# Substitutions in a minibinder against a DUF4160 domain-containing protein

The target is a DUF4160 domain-containing protein from Acetobacteraceae.

Target sequence: MPTVLRFAGFRVVIYPNDHHPAHVHVIGGDGEAVFVIGKPARLIRSTGLSARDITTAQDVIEKNAEKLIQEWSAIHGNRN

Starting minibinder sequence: NKILKKFIKTVNETKETYENLVDEKESSEDDDEELIALLLLFFNQLRKLKKKYAEKAKKSGLSFLIKLMDKFVKKTRSEMAEKVIKKMMQ

Predicted structure:
């Protein structure tokens, strides 16, 4: 399970078979959100998360953007 | 211009994301608070995006683009607000 961060009962996951742009899945409770990694983090889609949960996830991803990009590149940056 | 073009594209993609979230809400009084929260979250996202791309424009000697970015953000905020209001009135 490629969990790279945990916060407030959510997991931040980078899947090995995903496409650009660099993004993470935030999974927890009854829902999931997907963000493009960056400052700001950009929401792509969300299911089952409140605006409050989306806001919290966005802040965590922004604060950790450098680490998350490094993790993304380690998984995807060597692929042609 | 490449900076402005990418800004507009990113804002439009963000708008589509939030429009889909608004569309998924039931037409009920219980969802009005959540719809307003989504609208405010969208406004905040646009503010952050404009800040990022305005900084890029400044660094590239293209500060004249900032007024165009401001106008686009203002229009985009109004369009989303109208959509949210219509959804709440259903």

All structures and effects on binding described here were computed, and none has been tested by experiment.

## Round 1: K48R

With K48R, in the binder's second helix, the design was predicted to bind worse than the starting sequence. Binder Lys48 had rested against target Pro40 and formed a salt bridge with target Glu62. Arginine, also long and positively charged, did the same, so the contacts did not explain the decline. The starting design remained the current lead.

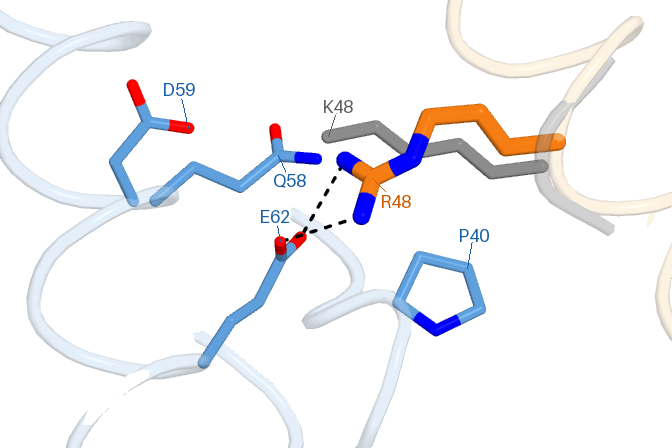
K48R beside target Pro40, Gln58, Asp59 and Glu62, with the old side chain in gray, the new one in orange and target residues in blue. Each close-up shows one of several predicted models, with close polar atoms joined by dashes; the text counts only contacts that most of the models share.

## Round 2: K48T

Computed binding went down with K48T. Threonine still touched target Pro40 but, being short and uncharged, gave up the salt bridge to target Glu62. One helical turn away, binder Gln45 lost its hydrogen bond to target Gln58. Threonine branches close to the backbone and suits helices less well than lysine, which may have unsettled this stretch. Lysine was kept.

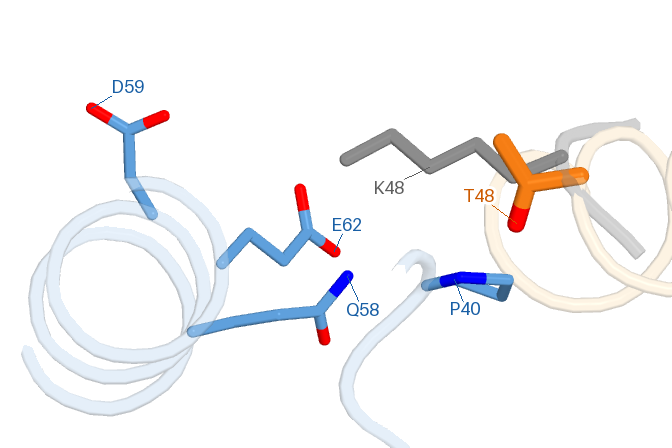
K48T with target Pro40, Gln58, Asp59 and Glu62.

## Round 3: K48P

K48P was predicted to bind more weakly than the current lead. Contact with target Pro40 persisted at this position, but the salt bridge to target Glu62 disappeared and binder Lys52 no longer reached Pro40. Proline lacks the backbone NH that a helix needs for its hydrogen bonding, so local distortion was a plausible cause. The substitution was dropped.

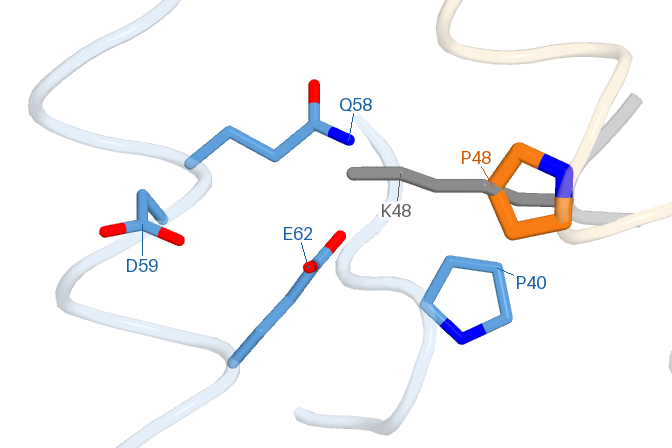
K48P shown against target Pro40, Gln58, Asp59 and Glu62.

## Round 4: K48L

Predicted affinity was essentially unchanged by K48L. Leucine lay against target Pro40 and formed no salt bridge, so the ion pair with target Glu62 appeared dispensable. A nonpolar side chain that sits comfortably in a helix may have been enough here, although that would not account for arginine's result. With no clear gain, the current lead retained Lys48.

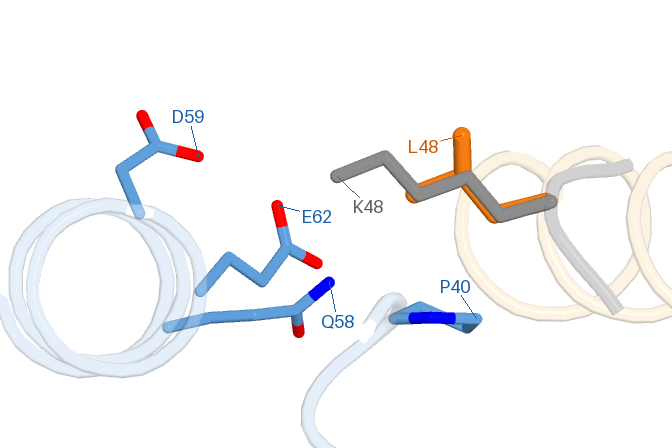
K48L near target Pro40, Gln58, Asp59 and Glu62.

## Round 5: T14Q

The design carrying T14Q, in the binder's first helix, was predicted to bind more tightly. Binder Thr14 had only grazed target Arg42. The longer glutamine settled against that arginine and formed a hydrogen bond to the backbone of target Leu43. These target residues lie in a strand, and glutamine probably supplied the reach and the polar tip needed to engage its main chain. This variant became the current lead.

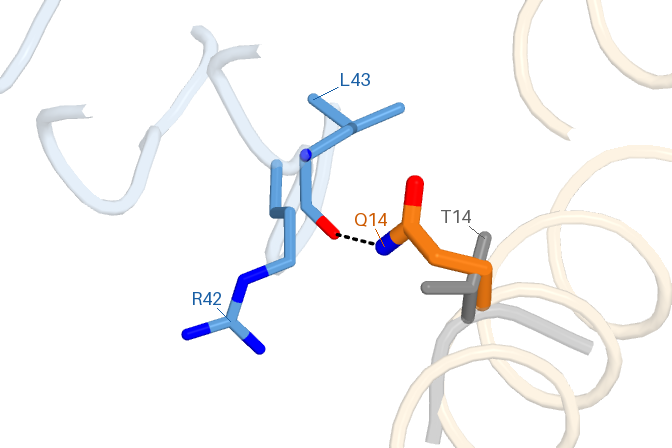
T14Q beside target Arg42 and Leu43.

## Round 6: D31N

D31N, in the second helix, left computed binding about where it had been. Neither aspartate nor asparagine at binder position 31 made a lasting contact with the target. Removing a negative charge away from the contact surface evidently mattered little, and the current lead kept Asp31.

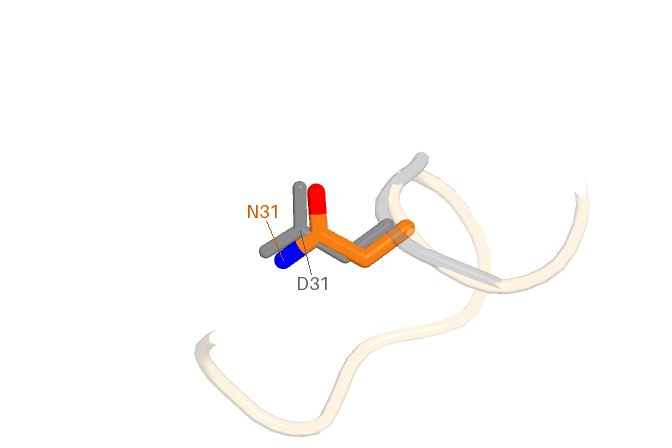
D31N, with no target residue close enough to be drawn.

## Round 7: Q14Y

Predicted affinity decreased sharply with Q14Y. Tyrosine still leaned on target Arg42, but the hydrogen bond to the backbone of target Leu43 was gone. Binder Thr10 also came away from target Arg42, and binder Lys52 from target Pro40, while binder Gln45 gained packing against target Gln58. Changes across both helices suggested that the rigid ring had shifted the binder's seating. Gln14 stayed.

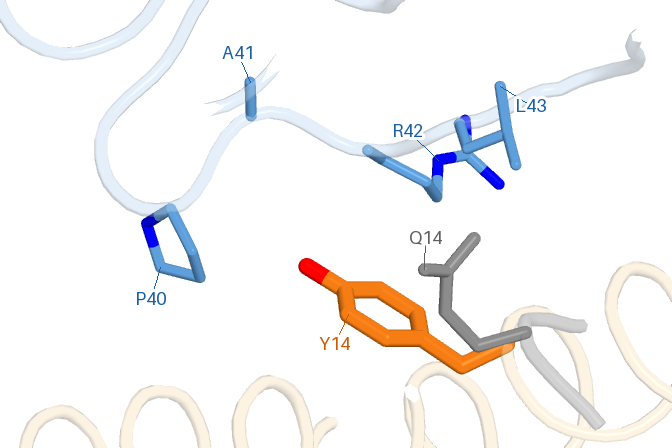
Q14Y with target Pro40, Ala41, Arg42 and Leu43.

## Round 8: E34G

With E34G, in the second helix, the binder was predicted to bind worse. Binder Glu34 had lain against target Ser50 and formed a hydrogen bond to the backbone of target Ala51, where a loop enters a helix. A carboxylate suits the unpaired NH groups typical of a helix's beginning. Glycine, with no side chain, held no persistent contact, and binder Leu38 lost its hold on Ala51 too. The current lead was unchanged.

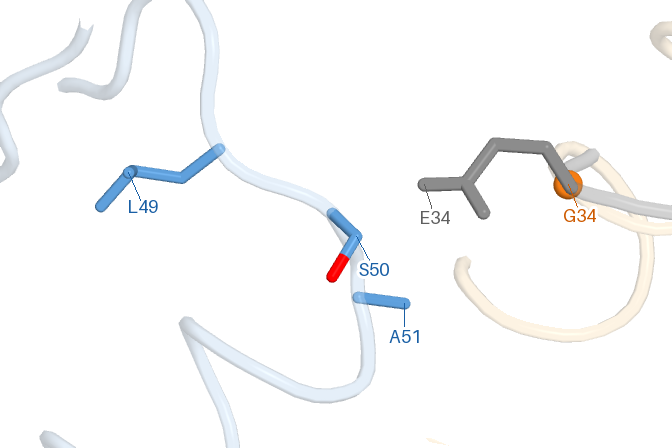
E34G next to target Leu49, Ser50 and Ala51.

## Round 9: L49H

Computed binding fell steeply with L49H, and the variant could not be placed reliably on the target. In the current lead, Leu49 of the binder's second helix pressed against target Pro40. The nonpolar proline ring was probably better matched by leucine than by a flat, polar imidazole, but without a dependable complex the cause remained uncertain. Leucine was retained.

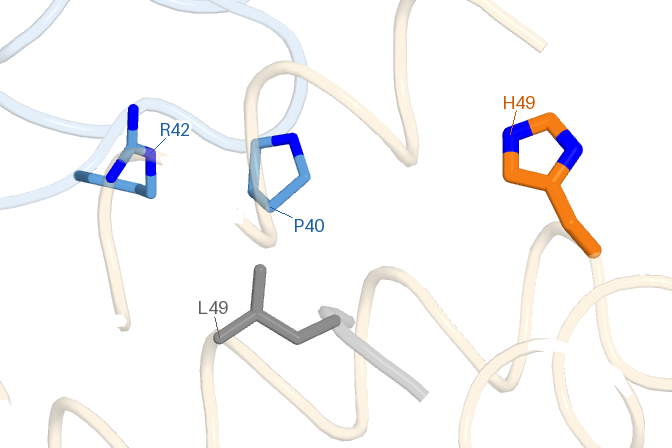
L49H laid onto the earlier design's pose, with target Pro40 and Arg42.

## Round 10: T17K

T17K, in the first helix, was predicted to bind far more weakly, and no trustworthy model of the complex emerged. Binder Thr17 had fitted against target Leu43 and Ile44 and formed hydrogen bonds with their backbone. Threonine offers a hydroxyl and a methyl group within a small volume. A long, charged lysine probably could not reproduce that close fit to the strand, and it was not adopted.

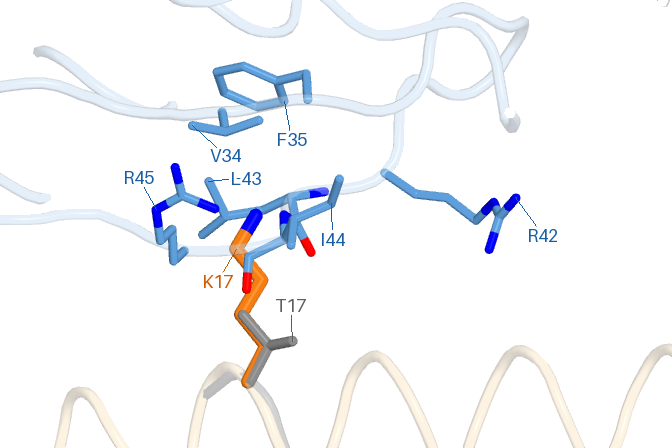
T17K laid onto the earlier design's pose, with target residues including Arg42, Leu43, Ile44 and Arg45.

## Round 11: E34S

Predicted affinity decreased with E34S. Like glycine, serine gave up the contacts of binder Glu34 with target Ser50 and Ala51, and binder Leu38 again parted from Ala51. Serine can form hydrogen bonds, so polarity alone appeared insufficient: the position probably needed glutamate's length, and perhaps its charge. The current lead kept Glu34.

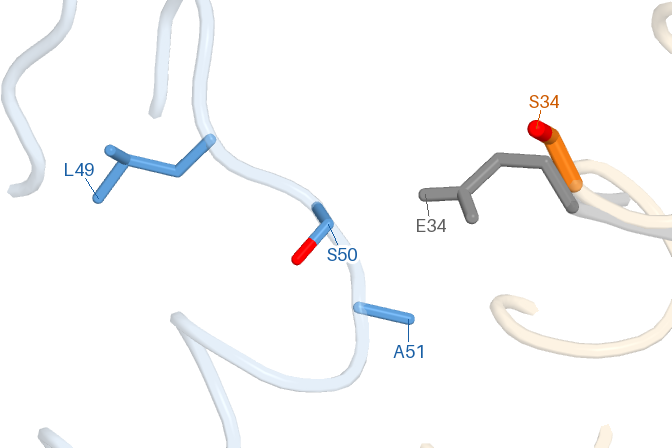
E34S next to target Leu49, Ser50 and Ala51.

## Round 12: Q14F

The Q14F variant was predicted to bind much worse. Phenylalanine maintained contact with target Arg42 but had no polar group for the backbone of target Leu43. Binder Leu21, Glu34 and Lys52 separated from target Ser46, Ser50 and Pro40, respectively, although binder Gln45 gained packing against target Gln58. As with tyrosine, an aromatic ring here seemed to disturb the wider interface, and glutamine was kept.

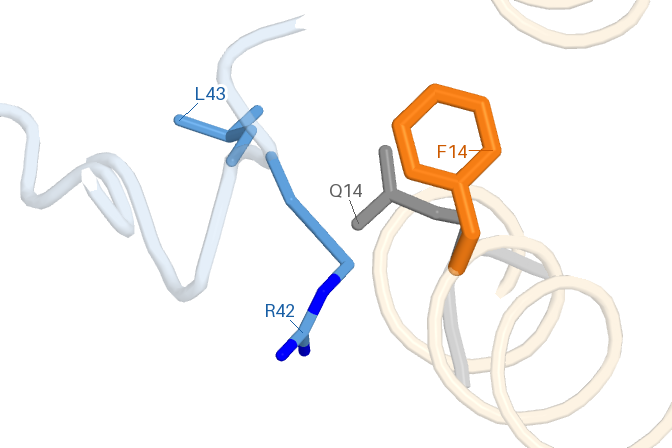
Q14F beside target Arg42 and Leu43.

## Round 13: Q14M

Q14M lowered computed binding, though less than the aromatic substitutions had. Methionine kept neither the contact with target Arg42 nor the hydrogen bond to target Leu43, and added packing between binder Gln45 and target Gln58 did not compensate. Because methionine resembles glutamine in length and flexibility, this comparison pointed to the amide as the useful feature. Gln14 remained in the current lead.

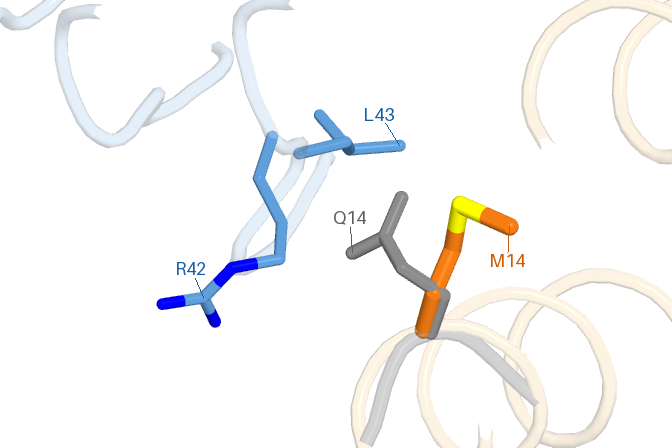
Q14M with target Arg42 and Leu43.

## Round 14: Q45E

Q45E, in the second helix, caused a large decrease in predicted affinity and left the binder's placement uncertain. Binder Gln45 had formed hydrogen bonds to the backbone of target Ala41 and to target Gln58. Glutamate has almost the same shape, but it carries a negative charge and its carboxylate cannot donate a hydrogen bond. Either difference could have mattered, especially with the acidic Asp59 and Glu62 on the same target helix as Gln58. The substitution was discarded.

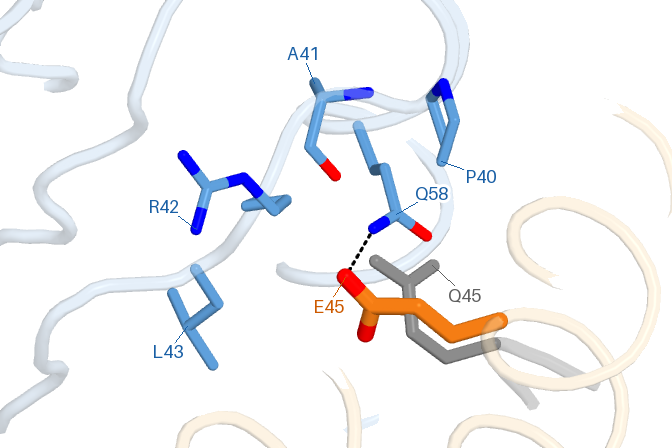
Q45E among target Pro40, Ala41, Arg42, Leu43 and Gln58.

## Round 15: A37M

With A37M, in the second helix, the design was predicted to bind about as well as the current lead. Binder Ala37 had scarcely reached target Ala51, whereas methionine lay against target Ala51 and Arg52. Meanwhile, binder Lys52 lost contact with target Pro40. The gain and the loss may have cancelled, or the new contact may simply have been worth little. Alanine stayed.

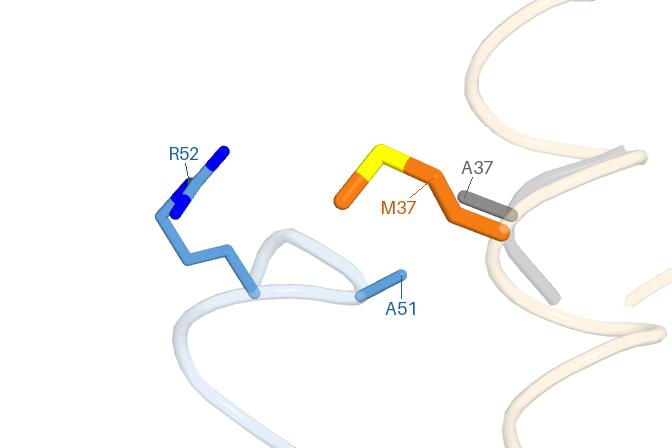
A37M beside target Ala51 and Arg52.

## Round 16: T17H

Computed binding went down markedly with T17H, and the modelling gave no dependable arrangement of the two proteins. Histidine can form hydrogen bonds, but its ring is much larger than the threonine that had nestled against target Leu43 and Ile44. Together with the lysine result, this suggested that binder position 17 had little room to spare beside the strand. Thr17 was retained.

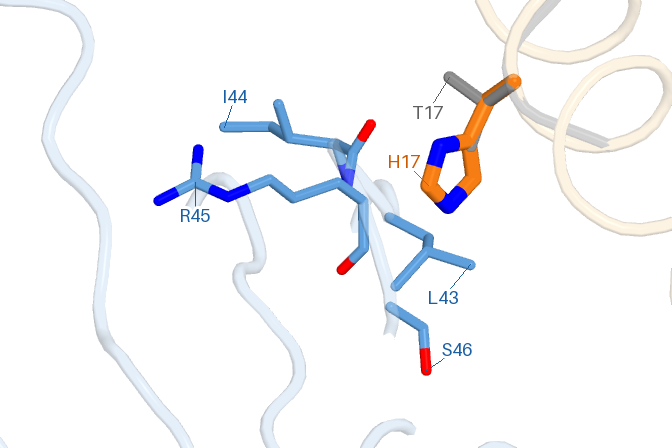
T17H laid onto the earlier design's pose, with target Leu43, Ile44, Arg45 and Ser46.

## Round 17: L41W

L41W, in the second helix, was predicted to bind far worse. Binder Leu41 had rested on Ile54 and Thr55 of the target helix. Tryptophan kept those contacts, extended to target Leu43 and Gln58, and formed a hydrogen bond with Gln58. However, binder Thr10 lost target Arg42 and binder Tyr18 lost target Leu43. The large indole may have gained its contacts by prying the binder's first helix away from the target strand. Leucine was kept.

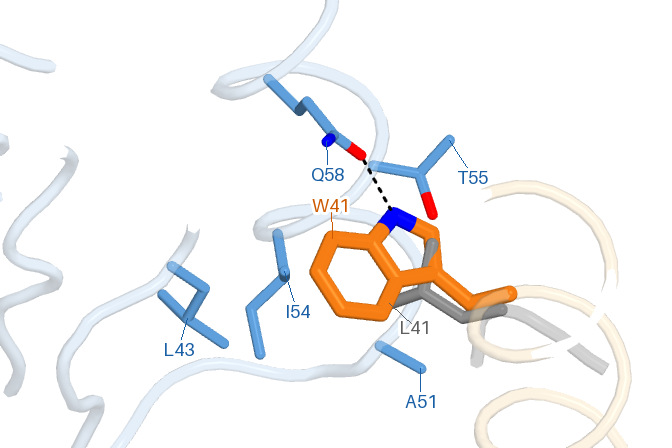
L41W among target Leu43, Ala51, Ile54, Thr55 and Gln58.

## Round 18: L41F

Predicted affinity also decreased with L41F, by less than with tryptophan. Phenylalanine touched target Ile54, Thr55 and Gln58. Binder Lys48 gained a hydrogen bond to Gln58 but lost a salt bridge it had made with target Asp59 in the current lead. Binder Tyr18 and Leu38 came off target Leu43 and Ala51, respectively. The penalty grew with ring size, consistent with crowding at a site that leucine already filled. The current lead stood.

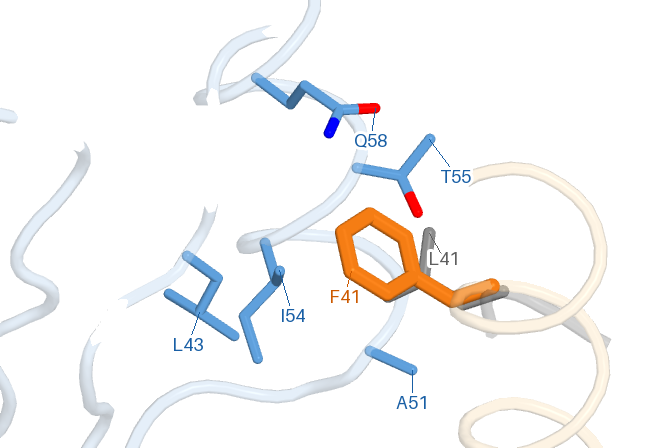
L41F among target Leu43, Ala51, Ile54, Thr55 and Gln58.

## Round 19: E24Q

With E24Q, in the first helix, computed binding went up. Binder Glu24 had only brushed target Ser46, whereas glutamine formed a hydrogen bond to that residue's backbone. Replacing a carboxylate with an amide preserves length, removes a charge and adds the ability to donate a hydrogen bond, which probably suited this part of the target strand. The variant became the current lead.

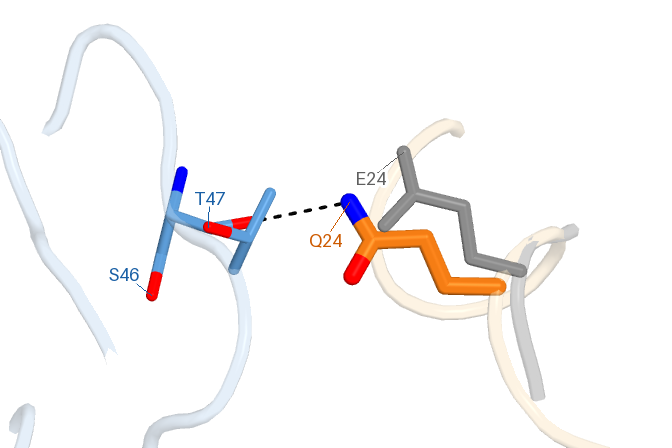
E24Q beside target Ser46 and Thr47.

## The final design

The best design overall carried T14Q+E24Q. It was predicted to bind far more tightly than the starting design, and its interface was modelled with confidence.

Final minibinder sequence: NKILKKFIKTVNEQKETYENLVDQKESSEDDDEELIALLLLFFNQLRKLKKKYAEKAKKSGLSFLIKLMDKFVKKTRSEMAEKVIKKMMQ

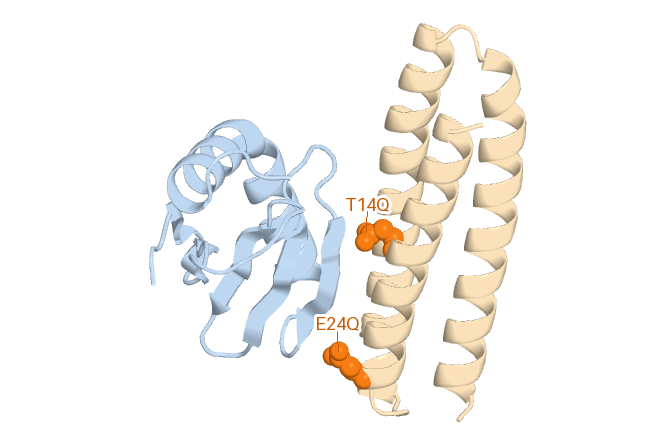
The whole final complex, with the target in pale blue, the binder in pale orange and the side chains that differ from the start as orange spheres.

## What this target wants from a binder

Along the target strand from Arg42 to Ser46, the predictions favored polar side chains that could reach the backbone. The binder's first helix supplied Gln14 for target Leu43, a compact Thr17 for target Leu43 and Ile44, and Gln24 for target Ser46. Binder Glu13 paired with target Arg42, while binder Tyr18 and Leu21 covered target Leu43 and Ser46, although these three binder positions were never varied.

On the second helix, the predictions favored a long, acidic Glu34 at target Ser50 and Ala51, a medium-sized aliphatic Leu41 on target Ile54 and Thr55, a neutral Gln45 linking target Ala41 and Gln58, and a nonpolar Leu49 on target Pro40. Binder Leu38 and Lys52, also never varied, added contacts with target Ala51 and Pro40, respectively. Binder position 48 accepted lysine or leucine about equally, and the substitutions tried at 31 and 37 made little difference.

The predictions argued against aromatic rings at binder positions 14 and 41, methionine at 14, larger side chains at 17, very short ones at 34, a carboxylate at 24 or 45, histidine at 49, and arginine, threonine or proline at 48. Overall, they favored hydrogen bonds to the target backbone from side chains of the right length over extra bulk that disturbed existing contacts.